Biochemist: A glutamate on one target helix stands out, with isoleucine, tyrosine and arginine from the nanobody gathered around it. The target is an HDIG domain protein from Shuttleworthia.

Target sequence: MIQLSEQVNPDYIILVEDILSDADFQSLEQYRQHISSNRLQHSINVSYLSWWLARKMNADERMAARAGLLHDFCMYDFYDPANACNESQLLHHPKVAAETSRSHFEISQIEYEAILTHMYPFGPRPLSKVGWIVSHADKMSAFSEMTHVRLGLNRRGRLIPLCGNCA

Starting nanobody: QVQLVESGGGLVQPGGSLRLSCAASGIILDNAIMGWYRQAPGKQRELVARSYVYRPPKYADSVKGRFTISRDNDKSTVYLQMNSLKPEDTAVYYCNILLIRAEFPDLILSWGQGTQVTVSS

Backbone model:
Amino acid sequence: MIQLSEQVNPDYIILVEDILSDADFQSLEQYRQHISSNRLQHSINVSYLSWWLARKMNADERMAARAGLLHDFCMYDFYDPANACNESQLLHHPKVAAETSRSHFEISQIEYEAILTHMYPFGPRPLSKVGWIVSHADKMSAFSEMTHVRLGLNRRGRLIPLCGNCA
Amino acid sequence: QVQLVESGGGLVQPGGSLRLSCAASGIILDNAIMGWYRQAPGKQRELVARSYVYRPPKYADSVKGRFTISRDNDKSTVYLQMNSLKPEDTAVYYCNILLIRAEFPDLILSWGQGTQVTVSS
Repeated sequence: MIQLSEQVNPDYIILVEDILSDADFQSLEQYRQHISSNRLQHSINVSYLSWWLARKMNADERMAARAGLLHDFCMYDFYDPANACNESQLLHHPKVAAETSRSHFEISQIEYEAILTHMYPFGPRPLSKVGWIVSHADKMSAFSEMTHVRLGLNRRGRLIPLCGNCA
Repeated sequence: QVQLVESGGGLVQPGGSLRLSCAASGIILDNAIMGWYRQAPGKQRELVARSYVYRPPKYADSVKGRFTISRDNDKSTVYLQMNSLKPEDTAVYYCNILLIRAEFPDLILSWGQGTQVTVSS
């Protein structure tokens, strides 16, 4: 059921609508990610949460939103054995995402590094506020998606659990 | 549920014009990112025109000056006016809508079924 009353925050969407409208980026919808999400939806969740955290942390909102959106920009299925390589996907996919993002969009070195380090502590340590924000947002979004606990912003802009099974 | 229905395609001679329409149901377009894409046989889908919420429209270089994207939010419809058509514009044209709701970003991404445009001498 699509709710018709909610509108995306314009301060967020203007930062990322070029990426969101890219057909290769939209193709991420075909890849599963966590129990209740595909890679496109997961990427948007991380992007929006990264933007929100950057506002709270007085970090670069644009870089956080964009790096969060691009952090899993890998056009392959992580779970398909045919895509296996010598290193784990935990270490491999951030490299692929950073390179794919740089080939499709103009991104700063900070954004590139944030993508590379988003799997810390299983990979390199973040080098910037943006990097640690994206890493944290990824883990928070994955937790929400794996546990079916939806998170929302109330009208004061605070994160709250949404009751998906209240009754 | 969101449904997109494209119309306005057909057979046209080079130099002719067509106006494609994409009618959306179940959604309010005010904050949607919308686009027209096309796919010729054996080729990848490519962007033709994009209507942003807060930026000017963007066009593929091959159609600049000939095609115009517009929207009528009251009718929930996006349009592509195609002028000075060339044989290389022959393709299936798809409209695409993306809307993100603020409630913990919930995605609505929808593609139309496509409408054939054929430009033949």

Structural biologist: That is Glu17, numbering sequentially along each chain, with no antibody scheme. Every structure and binding outcome here is predicted, not measured.

Biochemist: What does L107V do in CDR3?

Structural biologist: It is predicted to improve binding, and it stays. Leu107 lies against target Leu40 and Ile44, its backbone hydrogen-bonded to Gln41. Valine keeps that bond and touches Gln41 and Ile44, while binder Leu109 takes up Leu40. Binder Arg55 loses its salt bridge to Glu17, but the shorter side chain may seat the loop better.

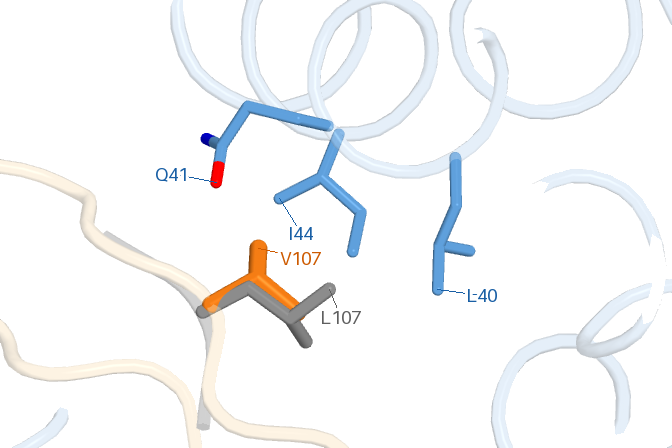
L107V beside target Leu40, Gln41 and Ile44, with the old side chain gray, the new one orange and target residues blue. Each close-up shows one of several predicted models, with close polar atoms joined by dashes; the text follows the consensus of the predictions, so the two can differ.

Biochemist: And L98Y, in the same loop?

Structural biologist: Predicted affinity falls sharply. Leu98 rests on target Leu20 and Gln26, whereas tyrosine yields no reliable complex. This spot may need leucine's particular shape.

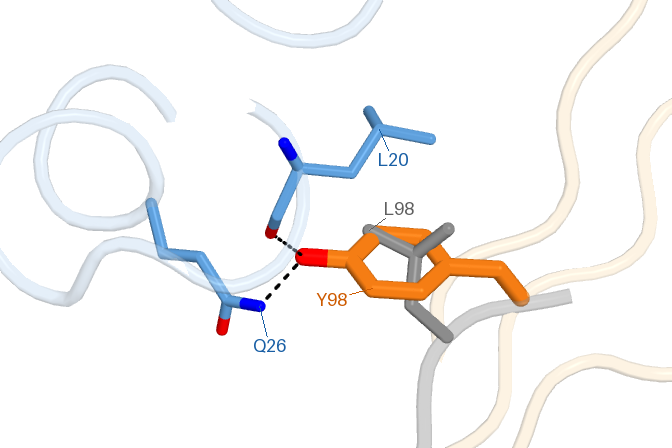
L98Y with target Leu20 and Gln26.

Biochemist: How about I100V+R101P in CDR3?

Structural biologist: It comes out behind in the prediction. Valine trades isoleucine's hydrophobic contact with target Leu20 and Ile44 for Val8. Proline only brushes Val8 and cannot replace arginine's salt bridge to target Glu6. Either swap could be responsible.

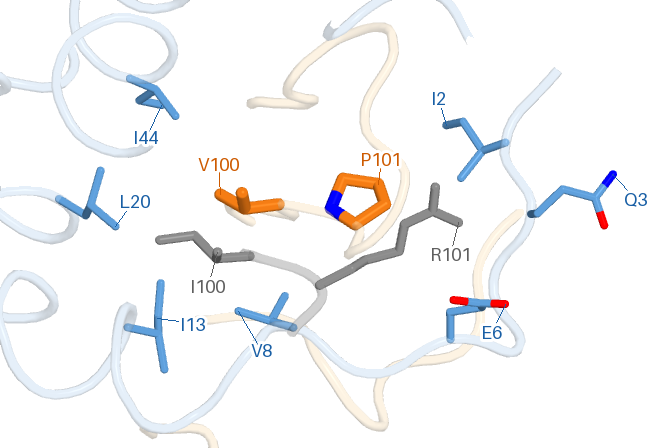
I100V+R101P with target Glu6, Val8, Leu20 and Ile44.

Biochemist: What about L98A+D106V?

Structural biologist: The predicted effect is negative, and the binder has no dependable placement. Alanine offers little to cover target Leu20 and Gln26, while binder Asp106 only grazes Gln41 beforehand. I suspect the missing leucine, but the swaps are not separated.

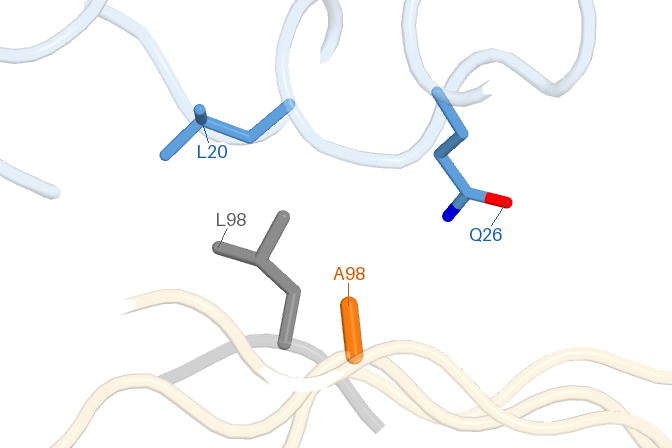
L98A with target Leu20 and Gln26.

Biochemist: And R101K+L109R, both in CDR3?

Structural biologist: That is predicted to weaken binding greatly, leaving no trustworthy pose. Before the swaps, Arg101 pairs with target Glu6, and Leu109 lies across target Gln26, Glu29 and Leu40. Lysine keeps the charge with less reach, and arginine may suit Leu40 poorly, but neither can be singled out.

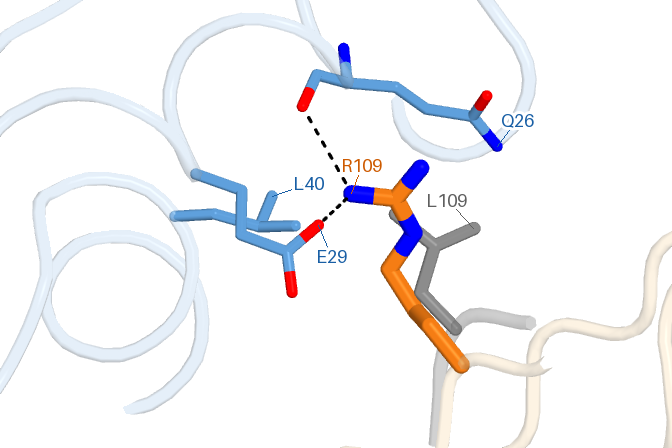
L109R with target Gln26, Glu29 and Leu40.

Biochemist: What happens with Y52F in CDR2?

Structural biologist: Predicted affinity rises, making this the best design so far. Tyrosine contacts target Glu17 and Asp18, and phenylalanine keeps only Glu17. Framework Tyr37 gains a hydrogen bond to target Gln26. The lost hydroxyl has no hydrogen bond to the target, so the ring alone seems sufficient.

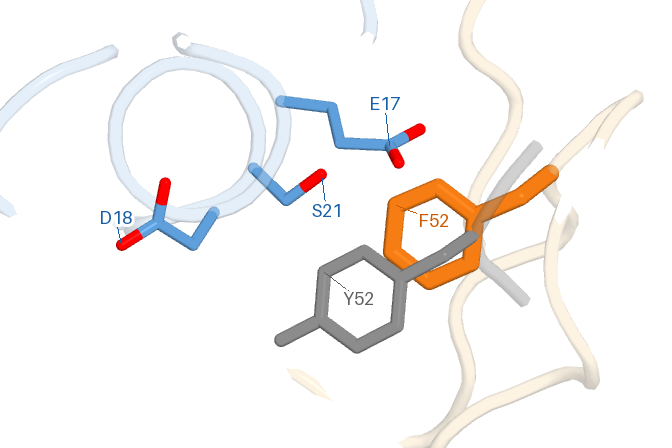
Y52F with target Glu17, Asp18 and Ser21.

Biochemist: And D30K in CDR1?

Structural biologist: The predicted effect is neutral, so Asp30 remains. Neither side chain holds a lasting contact with the target, which probably explains why reversing the charge matters so little.

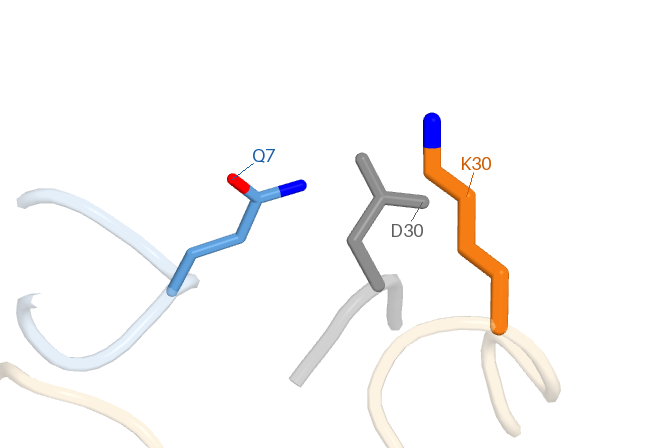
D30K with target Gln7.

Biochemist: What does L98Q+R101P give?

Structural biologist: It comes out far behind in the prediction, with no credible pose. Proline removes a positive charge near target Arg150, which might help, but it also constrains the backbone. Polar glutamine, meanwhile, replaces the leucine touching target Leu20. Their separate effects are unknown.

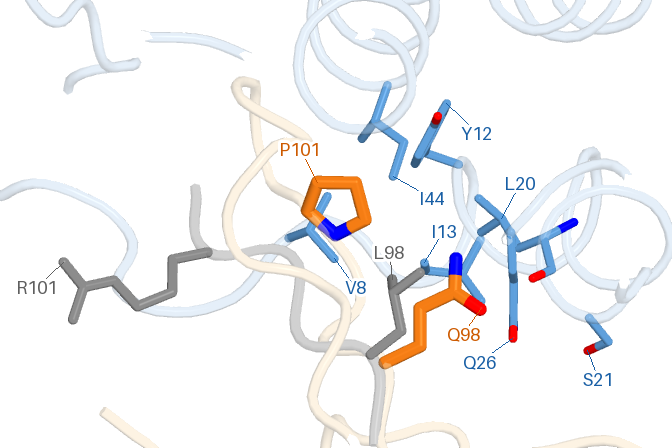
L98Q+R101P laid onto the earlier design's pose, with target Val8, Leu20 and Gln26.

Biochemist: How does F104G+I108V fare in CDR3?

Structural biologist: It is predicted to strengthen binding greatly, and both swaps are kept. Phe104 sits against target Asn45, Leu49 and Leu151, with a backbone bond to Leu151, while glycine only skims that area. Val108 brushes target Ile2, where Ile108 has no stable contact.

In CDR1, the backbones of Gly26 and Ile28 now hydrogen-bond to that of target Ile2, and Ile28 also bonds to Gln7. A smaller, more flexible CDR3 may let the binder settle against the target's N-terminus, though the credit belongs to the pair.

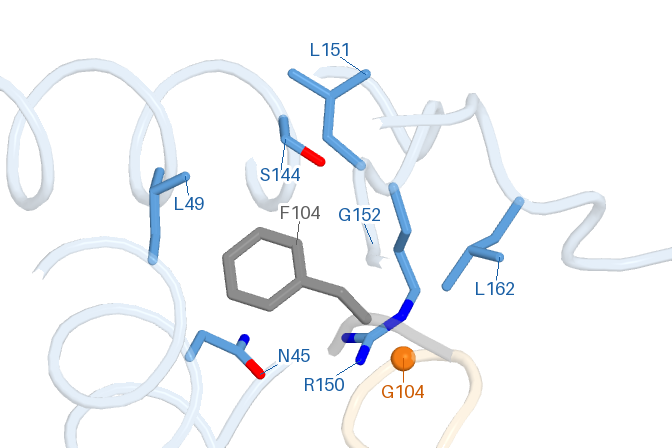
F104G with target Asn45, Leu49, Arg150 and Leu151.

Biochemist: What about V53L+L99T, spanning CDR2 and CDR3?

Structural biologist: It is predicted to impair binding. Leu53 keeps the backbone bond to target Glu17 but loses valine's contact with Ile13. Thr99 gives up leucine's hold on target Ile2, and CDR1's backbone bonds to Ile2 disappear. Each swap thus loses a hydrophobic contact.

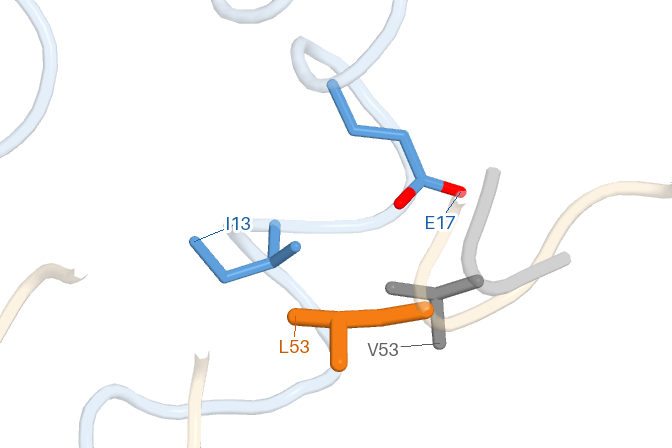
V53L with target Ile13 and Glu17.

Biochemist: And R101G?

Structural biologist: The predicted effect is strongly negative. Here Arg101 only grazes target Glu6, Gln7 and Val8, so losing those contacts hardly explains it. CDR1 also loses its bonds to target Ile2 and Gln7, although binder Glu103 gains a backbone bond to Leu153. Arginine may help hold the loop in shape.

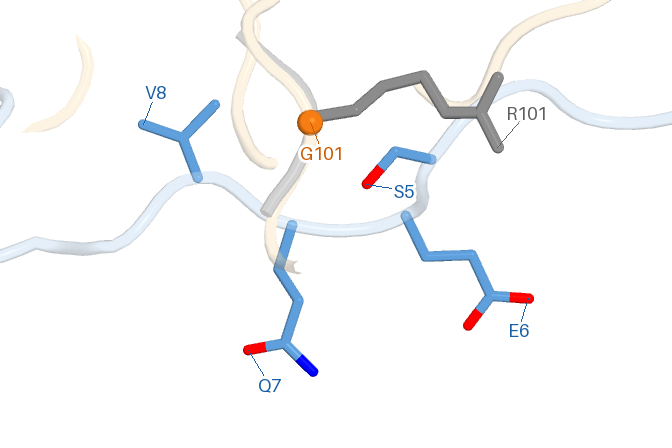
R101G with target Glu6, Gln7 and Val8.

Biochemist: What comes of I27V+L98P?

Structural biologist: Predicted affinity drops steeply, and no convincing complex forms. CDR1's Ile27 has only a light touch on target Met1 and Ile2. Proline removes the leucine covering target Leu20 and Gln26, along with a backbone NH. It is the likelier cause, though not isolated.

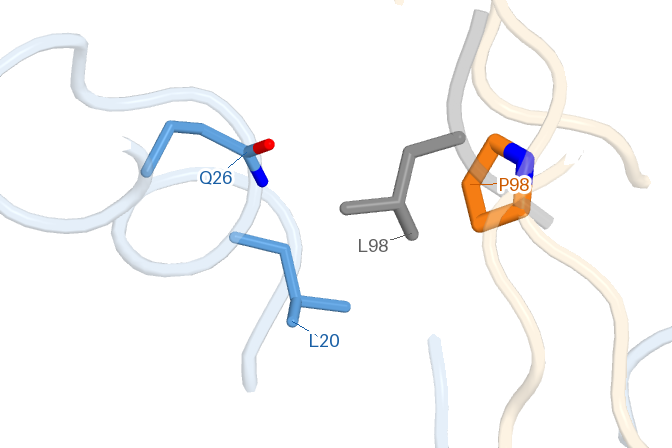
L98P with target Leu20 and Gln26.

Biochemist: And N31S+F52L, in CDR1 and CDR2?

Structural biologist: It comes out level in the prediction and is not kept. Serine hydrogen-bonds to target Gln7, replacing asparagine's packing on Leu4 and Gln7. Leucine makes much lighter contact than phenylalanine with target Glu17 and Ser21. Gains and losses may cancel.

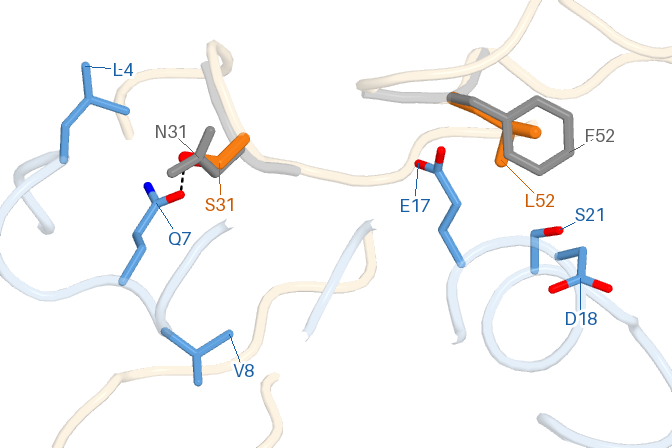
N31S+F52L with target Leu4, Gln7, Glu17 and Ser21.

Biochemist: What does V53L do alone?

Structural biologist: It is predicted to weaken binding. Again the backbone bond to target Glu17 survives and the Ile13 contact goes, while binder Ile28 lets go of Ile2, Gln3 and Gln7. So this swap is costly even without L99T, perhaps because compact, branched valine fits better against the helix.

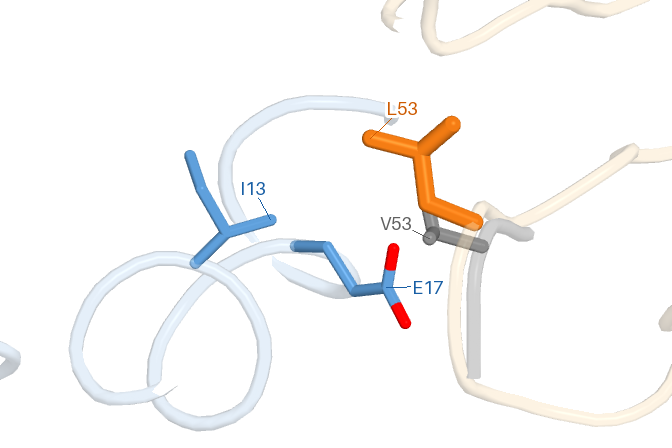
V53L with target Ile13 and Glu17.

Biochemist: And I33V+I100V, in CDR1 and CDR3?

Structural biologist: That comes out behind in the prediction. Ile33 spans target Glu17, Leu20 and Ser21, but valine reaches only Ser21. Val100 keeps its backbone bond to target Val8 and its contact with Ile44, yet exchanges Leu20 for Ile13. Both retreat from Leu20, which plausibly accounts for the loss.

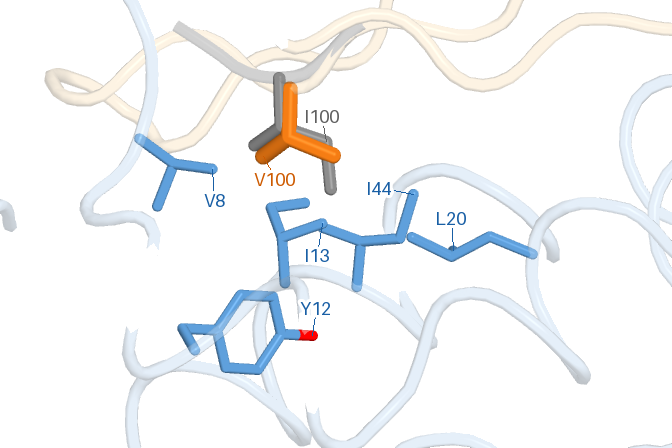
I100V with target Val8, Ile13, Leu20 and Ile44.

Biochemist: Which design is best overall?

Structural biologist: Y52F+F104G+L107V+I108V, which comes out far ahead of the start in the prediction, with a moderately confident interface.

Final nanobody: QVQLVESGGGLVQPGGSLRLSCAASGIILDNAIMGWYRQAPGKQRELVARSFVYRPPKYADSVKGRFTISRDNDKSTVYLQMNSLKPEDTAVYYCNILLIRAEGPDVVLSWGQGTQVTVSS

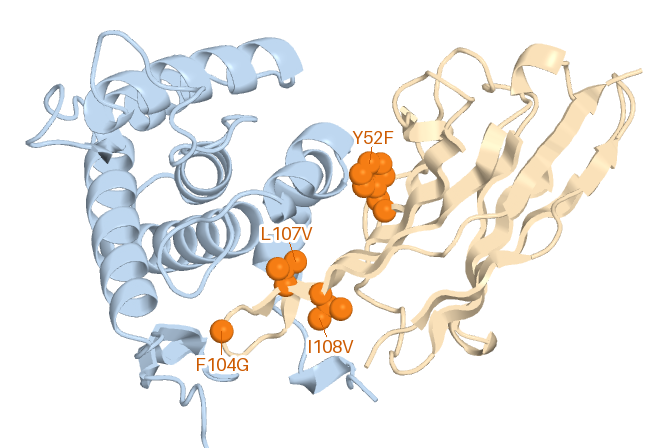
The final complex, with the target pale blue, the binder pale orange and side chains that differ from the start as orange spheres.

Biochemist: So what does this target want from a binder?

Structural biologist: The predictions favor aliphatic side chains around target Leu20, supplied by binder Ile33, Leu98 and Ile100. They favor compact valines at binder position 53, against Ile13, and at 107, against Leu40 and Ile44. Near target Glu17, phenylalanine does better than tyrosine at binder position 52. Binder Arg55 pairs with Glu17 and Asp18, and Arg50 with Asp22, though neither arginine is varied.

They also favor backbone hydrogen bonds from CDR1 and CDR3 to the target's N-terminal segment. Those from CDR1 appear when Gly104 and Val108 arrive together. The predictions argue against leucine at binder position 53, glycine at 101 and shortening both isoleucines near Leu20. Above all, they favor leaving Leu98 alone, since every design replacing it loses a reliable pose.